The nanobody covered a surface of the Bacteroidota ribonuclease P protein component where a helix lies beside a group of strands, with a loop and the start of another helix nearby. This surface mixes nonpolar side chains with polar and positively charged ones. All structures and binding outcomes described here were predicted computationally, not measured.

Target sequence: MTSRATFKRKEKLKSRKTIQKLFNEGKSFSNFPIKAIYLPVEKQDFALKAGFAVSSKNFKKAVERNRVKRLMRESYRVQKNYLSEQLISTGQQLVVFFIYTSKELPDYHQVFQQMQIVLERIGKAIAAK

Starting binder: QVQLVESGGGLVQAGDSLRLSCAASGRTDDATPMGWFRQALGKEREFVAVIQALVGITYYTDSVKGRFTISRDNAKNTVYLQMNSLKPEDTAVYYCARSNTLSLRGYDDPSTYDYWGQGTQVTVSS

In silico complex, binder last:
């Protein structure tokens, strides 16, 4: 069994106070169908924490929103190690929120490719400071 | 392009309640903050309330805390301002505003908002 990518409790952005700080101070960008907002932070228990959201306007049924969230989390889970390893090596810590903005149910392959680009953009943005 | 249309203003007496609505249409990103501002005669436009509905964050100016509630309809691109226990000092034109970014940075500054409605008059008599 090769290494498997996991998405553990410590990697999930759940703190109400931290989410508020993220949205008050974070930088955001759009890479359709994904929007991201991110913020370097100090002193957290894991280098990279992530949260996911779906617009209620675009998906009125909870089952659809949950399906979209699962696809987003899965695409992130399998690709996040590139960014988290960069953060660890530089002693940086980051919180990020990903939002699905399309009205259409996602194709996993499209979400996978766009998440890769989003993660690379974030990594470059933090490195360029 | 975004169009914002306010409704629900009017003339009421002190102590009454009103609910303002702001319908957003056009090519919208519903993940961005929406807010309410007001402008009394002879005064600058001032912040009232903002909602980042995606994550459930709201802020209010101190003079309306506990009396006003900003909310968003889950299924619609509509934001509400429930105004209870109205005072003559609440008399103003109320404007709906929308940002084009996810961030709440500068939420109380009108210059951080990209789209504005035409306003609705609220008049509170004693």
């Amino acid at each position: 069994m090769t290494s498997r990518a996991t998405f553990k409790r410590k990697e999930k952005l759940k703190s109400r106070k931290t989410i508020q700080k993220l949205f008050n101070e974070g930088k955001s960008f759009s890479n359709f169908p994904i929007k991201a907002i991110y913020l370097p932070v100090e002193k957290q228990d894991f280098a990279l924490k992530a949260g996911f959201a779906v617009s209620s306007k675009n998906f009125k049924k909870a089952v659809e929103r949950n399906r979209v969230k699962r696809l987003m989390r899965e695409s992130y889970r399998v690709q996040k190690n590139y960014l988290s390893e960069q953060l660890i090596s530089t002693g940086q810590q980051l919180v990020v929120f990903f939002i699905y903005t399309s009205k259409e149910l996602p194709d996993y392959h499209q979400v996978f490719q766009q998440m890769q680009i989003v993660l690379e953009r974030i990594g470059k943005a933090i490195a360029a400071k | 392009q975004v169009q914002l249309v306010e409704s629900g203003g009017g003339l009421v007496q002190a102590g009454d309640s009103l609910r303002l609505s702001c319908a957003a249409s056009g090519r919208t990103d519903d993940a961005t903050p929406m807010g309410w501002f007001r402008q009394a005669l002879g005064k600058e436009r001032e912040f009232v309330a903002v909602i980042q509905a995606l994550v459930g964050i709201t802020y209010y100016t101190d003079s309306v805390k506990g009396r006003f509630t900003i909310s968003r309809d889950n299924a619609k691109n509509t934001v509400y301002l429930q105004m209870n226990s109205l005072k003559p000092e609440d008399t103003a034109v109320y404007y709906c505003a929308r940002s084009n970014t996810l961030s709440l940075r500068g939420y109380d500054d009108p210059s951080t908002y990209d789209y504005w409605g035409q306003g609705t008059q609220v008049t509170v008599s004693s």

Residues are numbered sequentially along each chain, not by an antibody scheme. Each substitution was made in the best design so far, judged against it, and kept only where stated.

## Trial 1: position 103

The first substitution was S to P at position 103 in CDR3, where serine hydrogen-bonded to the backbone of target F23. Predicted binding was greatly reduced, and the binder could not be placed reliably. Proline lacks a hydroxyl and restricts the backbone, and either change may have unsettled the loop.

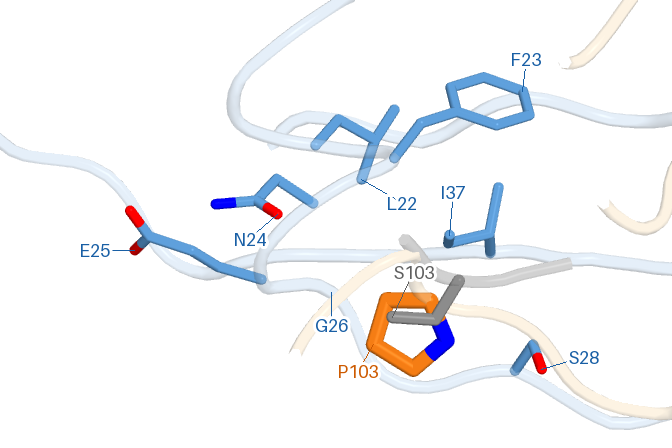
S to P at position 103 near target F23, G26 and S28, with the old side chain gray, the new one orange and target residues blue. These views use one predicted model apiece and draw its polar contacts as dashes; the discussion ignores those that don't recur across predictions.

## Trial 2: position 104

Binder L104 lay against target F23, and their backbones shared a hydrogen bond. With L to M at position 104, predicted binding was essentially unchanged. Methionine kept both contacts, although binder Y59 lost its hydrogen bond to target Q20. A flexible nonpolar side chain of similar size seemed an adequate replacement.

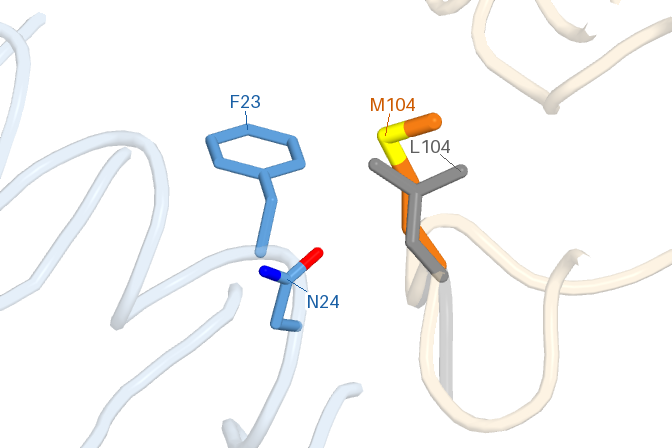
L to M at position 104, beside target F23 and N24.

## Trial 3: position 30

In CDR1, D30 hydrogen-bonded to target S55 and rested against K57. D to E at position 30 was predicted to weaken binding. Glutamate only grazed those residues, while binder N74 gained a hydrogen bond to target S56. The longer side chain may have put its charge in a less suitable place.

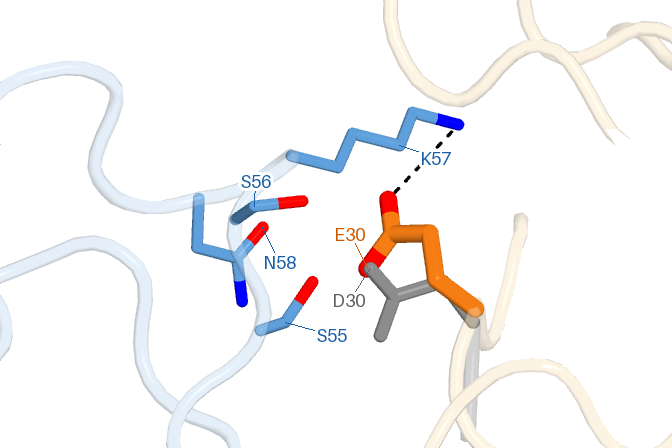
D to E at position 30, with target S55 through N58.

## Trial 4: position 28

T to Q at position 28 replaced a CDR1 threonine that hydrogen-bonded to target K57. The variant was predicted to bind about as well. Glutamine made only glancing contact with target K57 and K103. Binder N74 gained a hydrogen bond to target S56, while binder R72 approached the similarly charged K57, so gains and losses may have balanced.

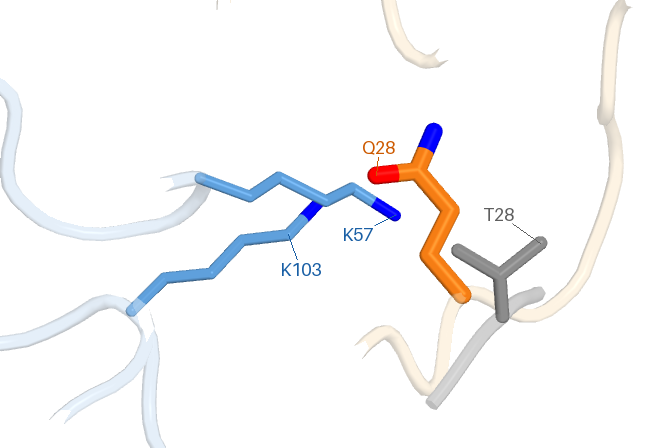
T to Q at position 28, near target K57 and K103.

## Trial 5: position 104

The leucine against target F23 was changed again, with L to K at position 104. The calculation strongly disfavored this variant and gave no dependable binding arrangement. Placing a charge beside a nonpolar ring was the likely cost.

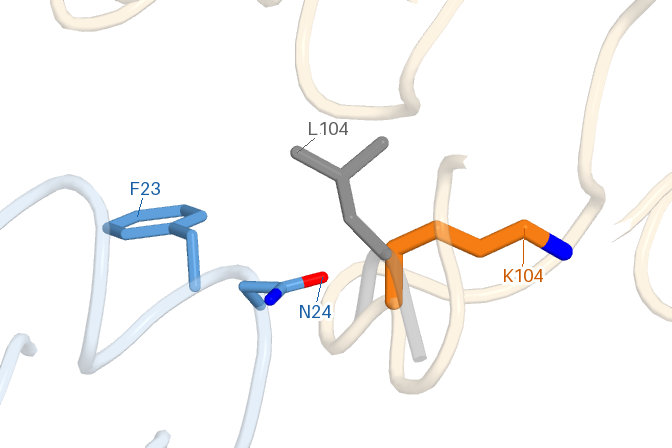
L to K at position 104, with target F23 and N24.

## Trial 6: position 102

L102 in CDR3 sat on the target's strands, touching S28, K35, I37 and I99. With L to N at position 102, the design was predicted to bind far more weakly. Its placement became uncertain, probably because a polar amide was a poor cover for the two isoleucines.

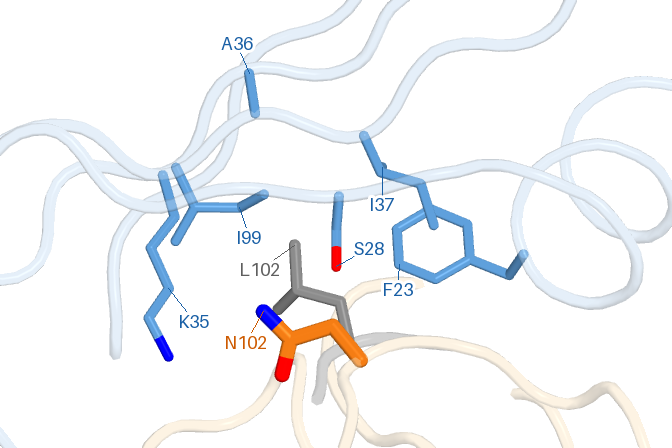
L to N at position 102, overlaid on the earlier design's pose, with target S28, K35, I37 and I99.

## Trial 7: position 29

D29 in CDR1 formed a salt bridge with target K35. D to S at position 29 reduced predicted binding. No reliable model of the complex emerged, but neutral serine cannot pair charges with lysine, which suggested that the bridge was useful.

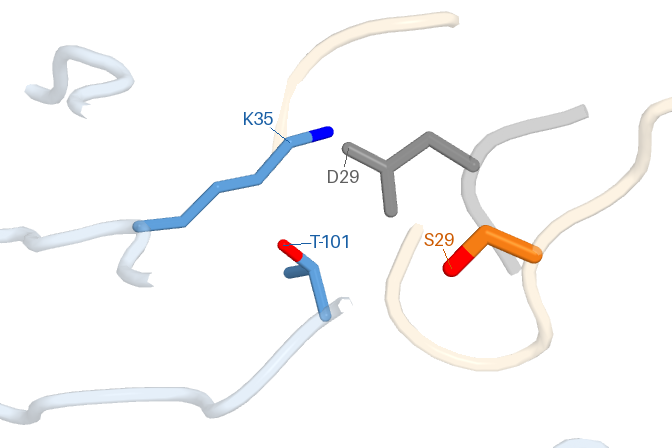
D to S at position 29, near target K35 and T101.

## Trial 8: position 31

A to V at position 31 enlarged a CDR1 residue that scarcely reached target I99. Predicted binding improved, and the substitution was kept. Valine made close contact with target S55 and I99, and binder D30 gained hydrogen bonds to target S56. The modest extra bulk probably filled a gap and helped seat the loop.

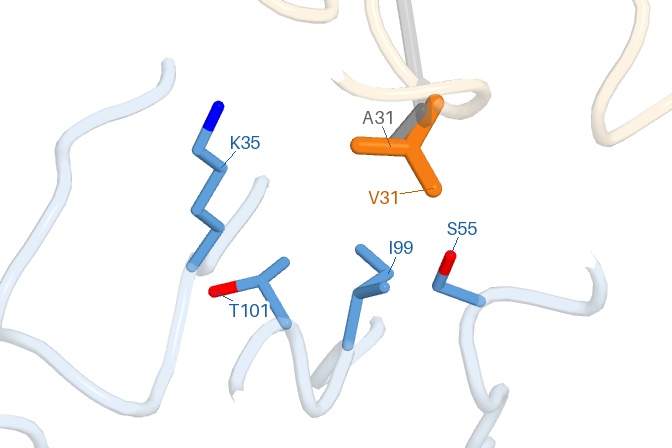
A to V at position 31, with target K35, S55 and I99.

## Trial 9: position 31

Next, V to I at position 31 added one carbon to the side chain now touching target S55 and I99. This design was predicted to bind worse. Isoleucine kept those contacts and reached target K35, but binder D29 lost its salt bridge to that lysine. Binder L102 also lost contact with target S28 while gaining I99. Isoleucine may have overfilled the space.

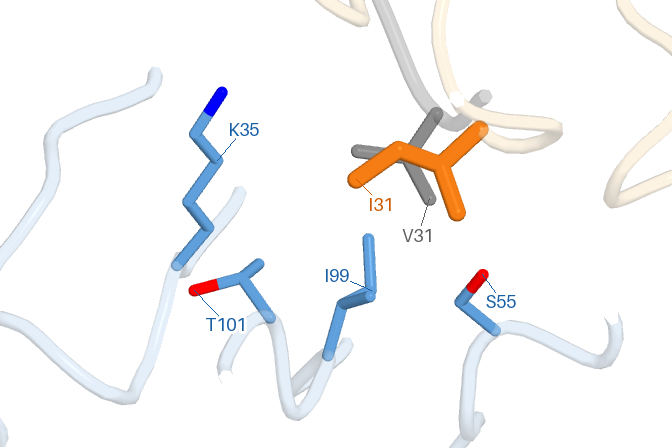
V to I at position 31, with target K35, S55 and I99.

## Trial 10: position 59

Y59 in CDR2 lay against target N24 and hydrogen-bonded to it. Y to F at position 59, which removed only the hydroxyl, was predicted to weaken binding sharply. The ring still touched N24, making the lost hydrogen bond the likely cause.

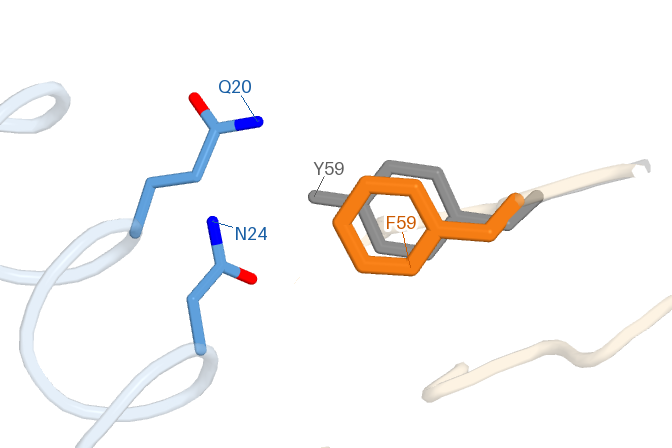
Y to F at position 59, beside target Q20 and N24.

## Trial 11: position 54

L54 in CDR2 contacted target F23 and I99. With L to F at position 54, the design was predicted to bind more tightly, and F54 was carried forward with V31. The ring touched target F23, A53, F97 and I99, probably covering this nonpolar patch more fully. Among other shifts, CDR3 gained contacts with target N24, E25 and I99, while binder Q52 lost contact with F23.

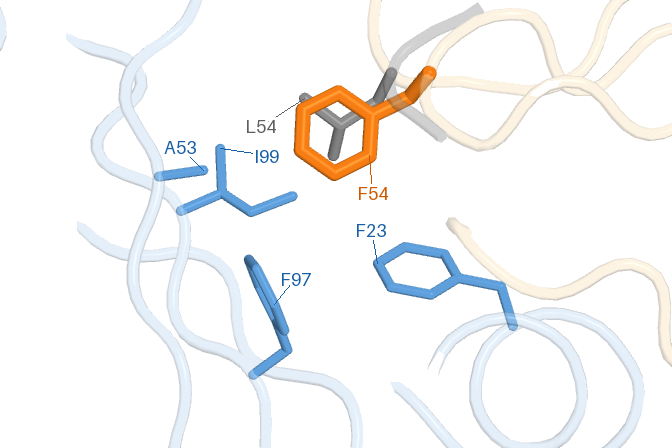
L to F at position 54, among target F23, A53, F97 and I99.

## Trial 12: position 28

Binder T28 still hydrogen-bonded to target K57. T to F at position 28 left predicted binding about the same. The ring lay against the lysine instead, suggesting that this hydrogen bond was dispensable.

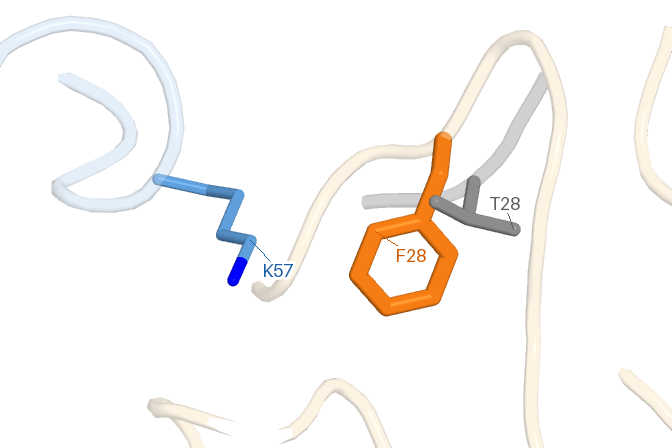
T to F at position 28, beside target K57.

## Trial 13: position 104

Binder L104 now rested on target N24, with its backbone still bonded to that of F23. L to Y at position 104 greatly reduced predicted binding. Tyrosine kept both contacts. Elsewhere, binder N77 lost a hydrogen bond to target K57, binder L102 left target I99, and binder Q52 regained target F23. The bulky ring may have shifted the binder, but the local contacts did not explain so large an effect.

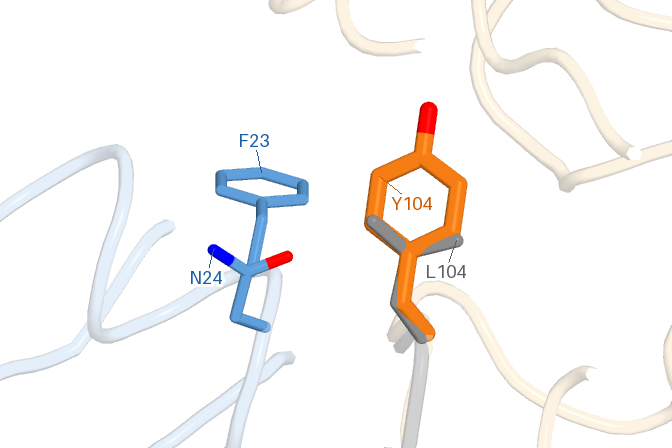
L to Y at position 104, near target F23 and N24.

## Trial 14: position 57

I to R at position 57 replaced a CDR2 residue lying against target Q20. The substitution was disfavored by the calculation. Arginine only brushed target Q20 and N24, and binder L104 lost its contact with N24. A compact nonpolar side chain apparently fitted this helix better than a long charged one.

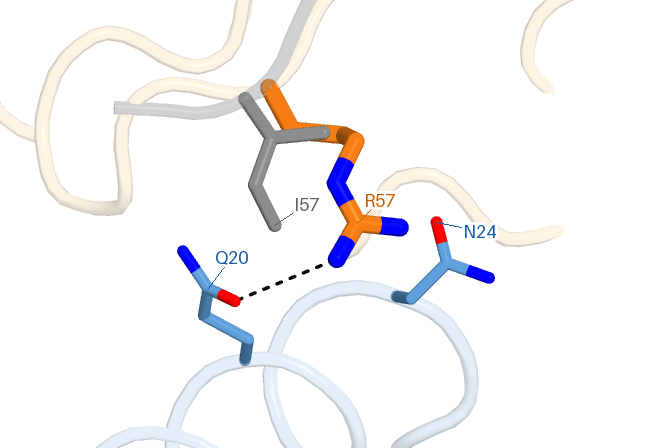
I to R at position 57, with target Q20 and N24.

## Trial 15: position 98

R98 in CDR3 had no consistent contact with the target. R to L at position 98 was predicted to strengthen binding and joined the best design so far. Leucine made no lasting contact either, but binder T32 and N100 now engaged target K35, and binder L102 reached target A36. The effect was presumably indirect, through loop shape or reduced positive charge near a basic target.

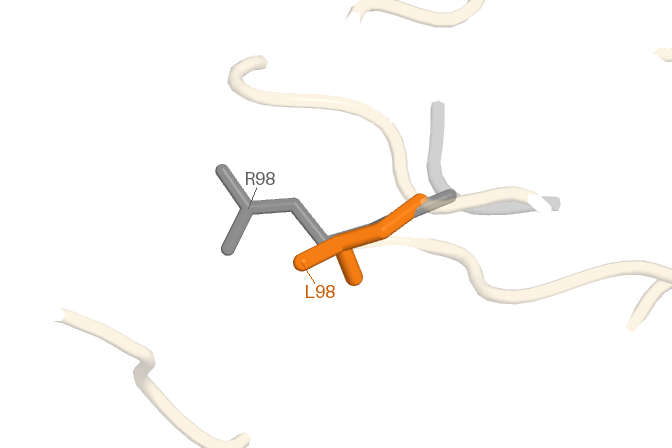
R to L at position 98, with no target residue near enough to show.

## Trial 16: position 30

Binder D30 now hydrogen-bonded to target S55, S56 and the backbone of K57, and also leaned on K57. After D to H at position 30, predicted binding was effectively unchanged. Histidine kept only the packing against K57, so those hydrogen bonds appeared unnecessary in this design.

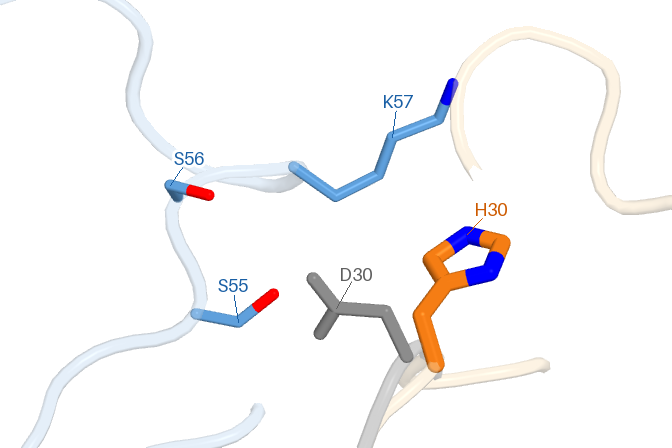
D to H at position 30, with target S55, S56 and K57.

## The final design and the target's preferences

The best design combined A to V at position 31, L to F at position 54 and R to L at position 98. It was predicted to bind far better than the starting binder, with a confidently modelled interface.

Final binder: QVQLVESGGGLVQAGDSLRLSCAASGRTDDVTPMGWFRQALGKEREFVAVIQAFVGITYYTDSVKGRFTISRDNAKNTVYLQMNSLKPEDTAVYYCALSNTLSLRGYDDPSTYDYWGQGTQVTVSS

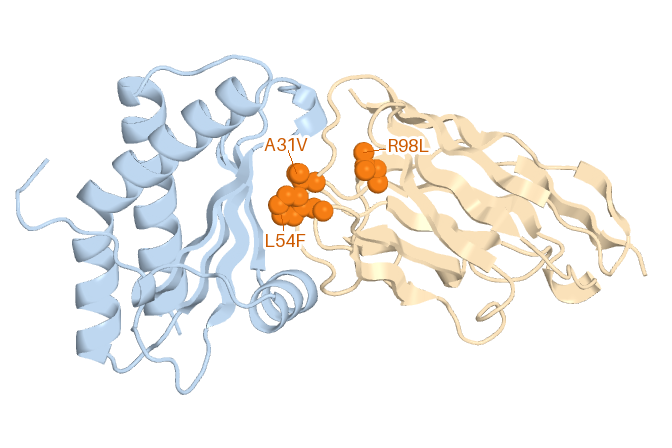
The final complex, with the target pale blue, the binder pale orange and the side chains that differ from the start as orange spheres.

The predictions favored nonpolar cover over target F23 and the neighbouring strands, with phenylalanine at binder position 54, leucine at 102 and valine, rather than alanine or isoleucine, at 31. Along the target helix, they favored isoleucine at binder position 57 and leucine or methionine at 104. Away from direct contact, leucine was preferred to arginine at 98.

The polar binder residues worth preserving were Y59 for its hydrogen bond to target N24, D29 for its salt bridge to target K35, and S103 beside the target backbone, although only proline was tried there. Binder position 28 tolerated both replacements, and position 30 accepted histidine. The predictions argued against glutamate at 30 and arginine at 57, and most strongly against losing the hydroxyl at 59, a polar amide at 102, proline at 103, and lysine or tyrosine at 104.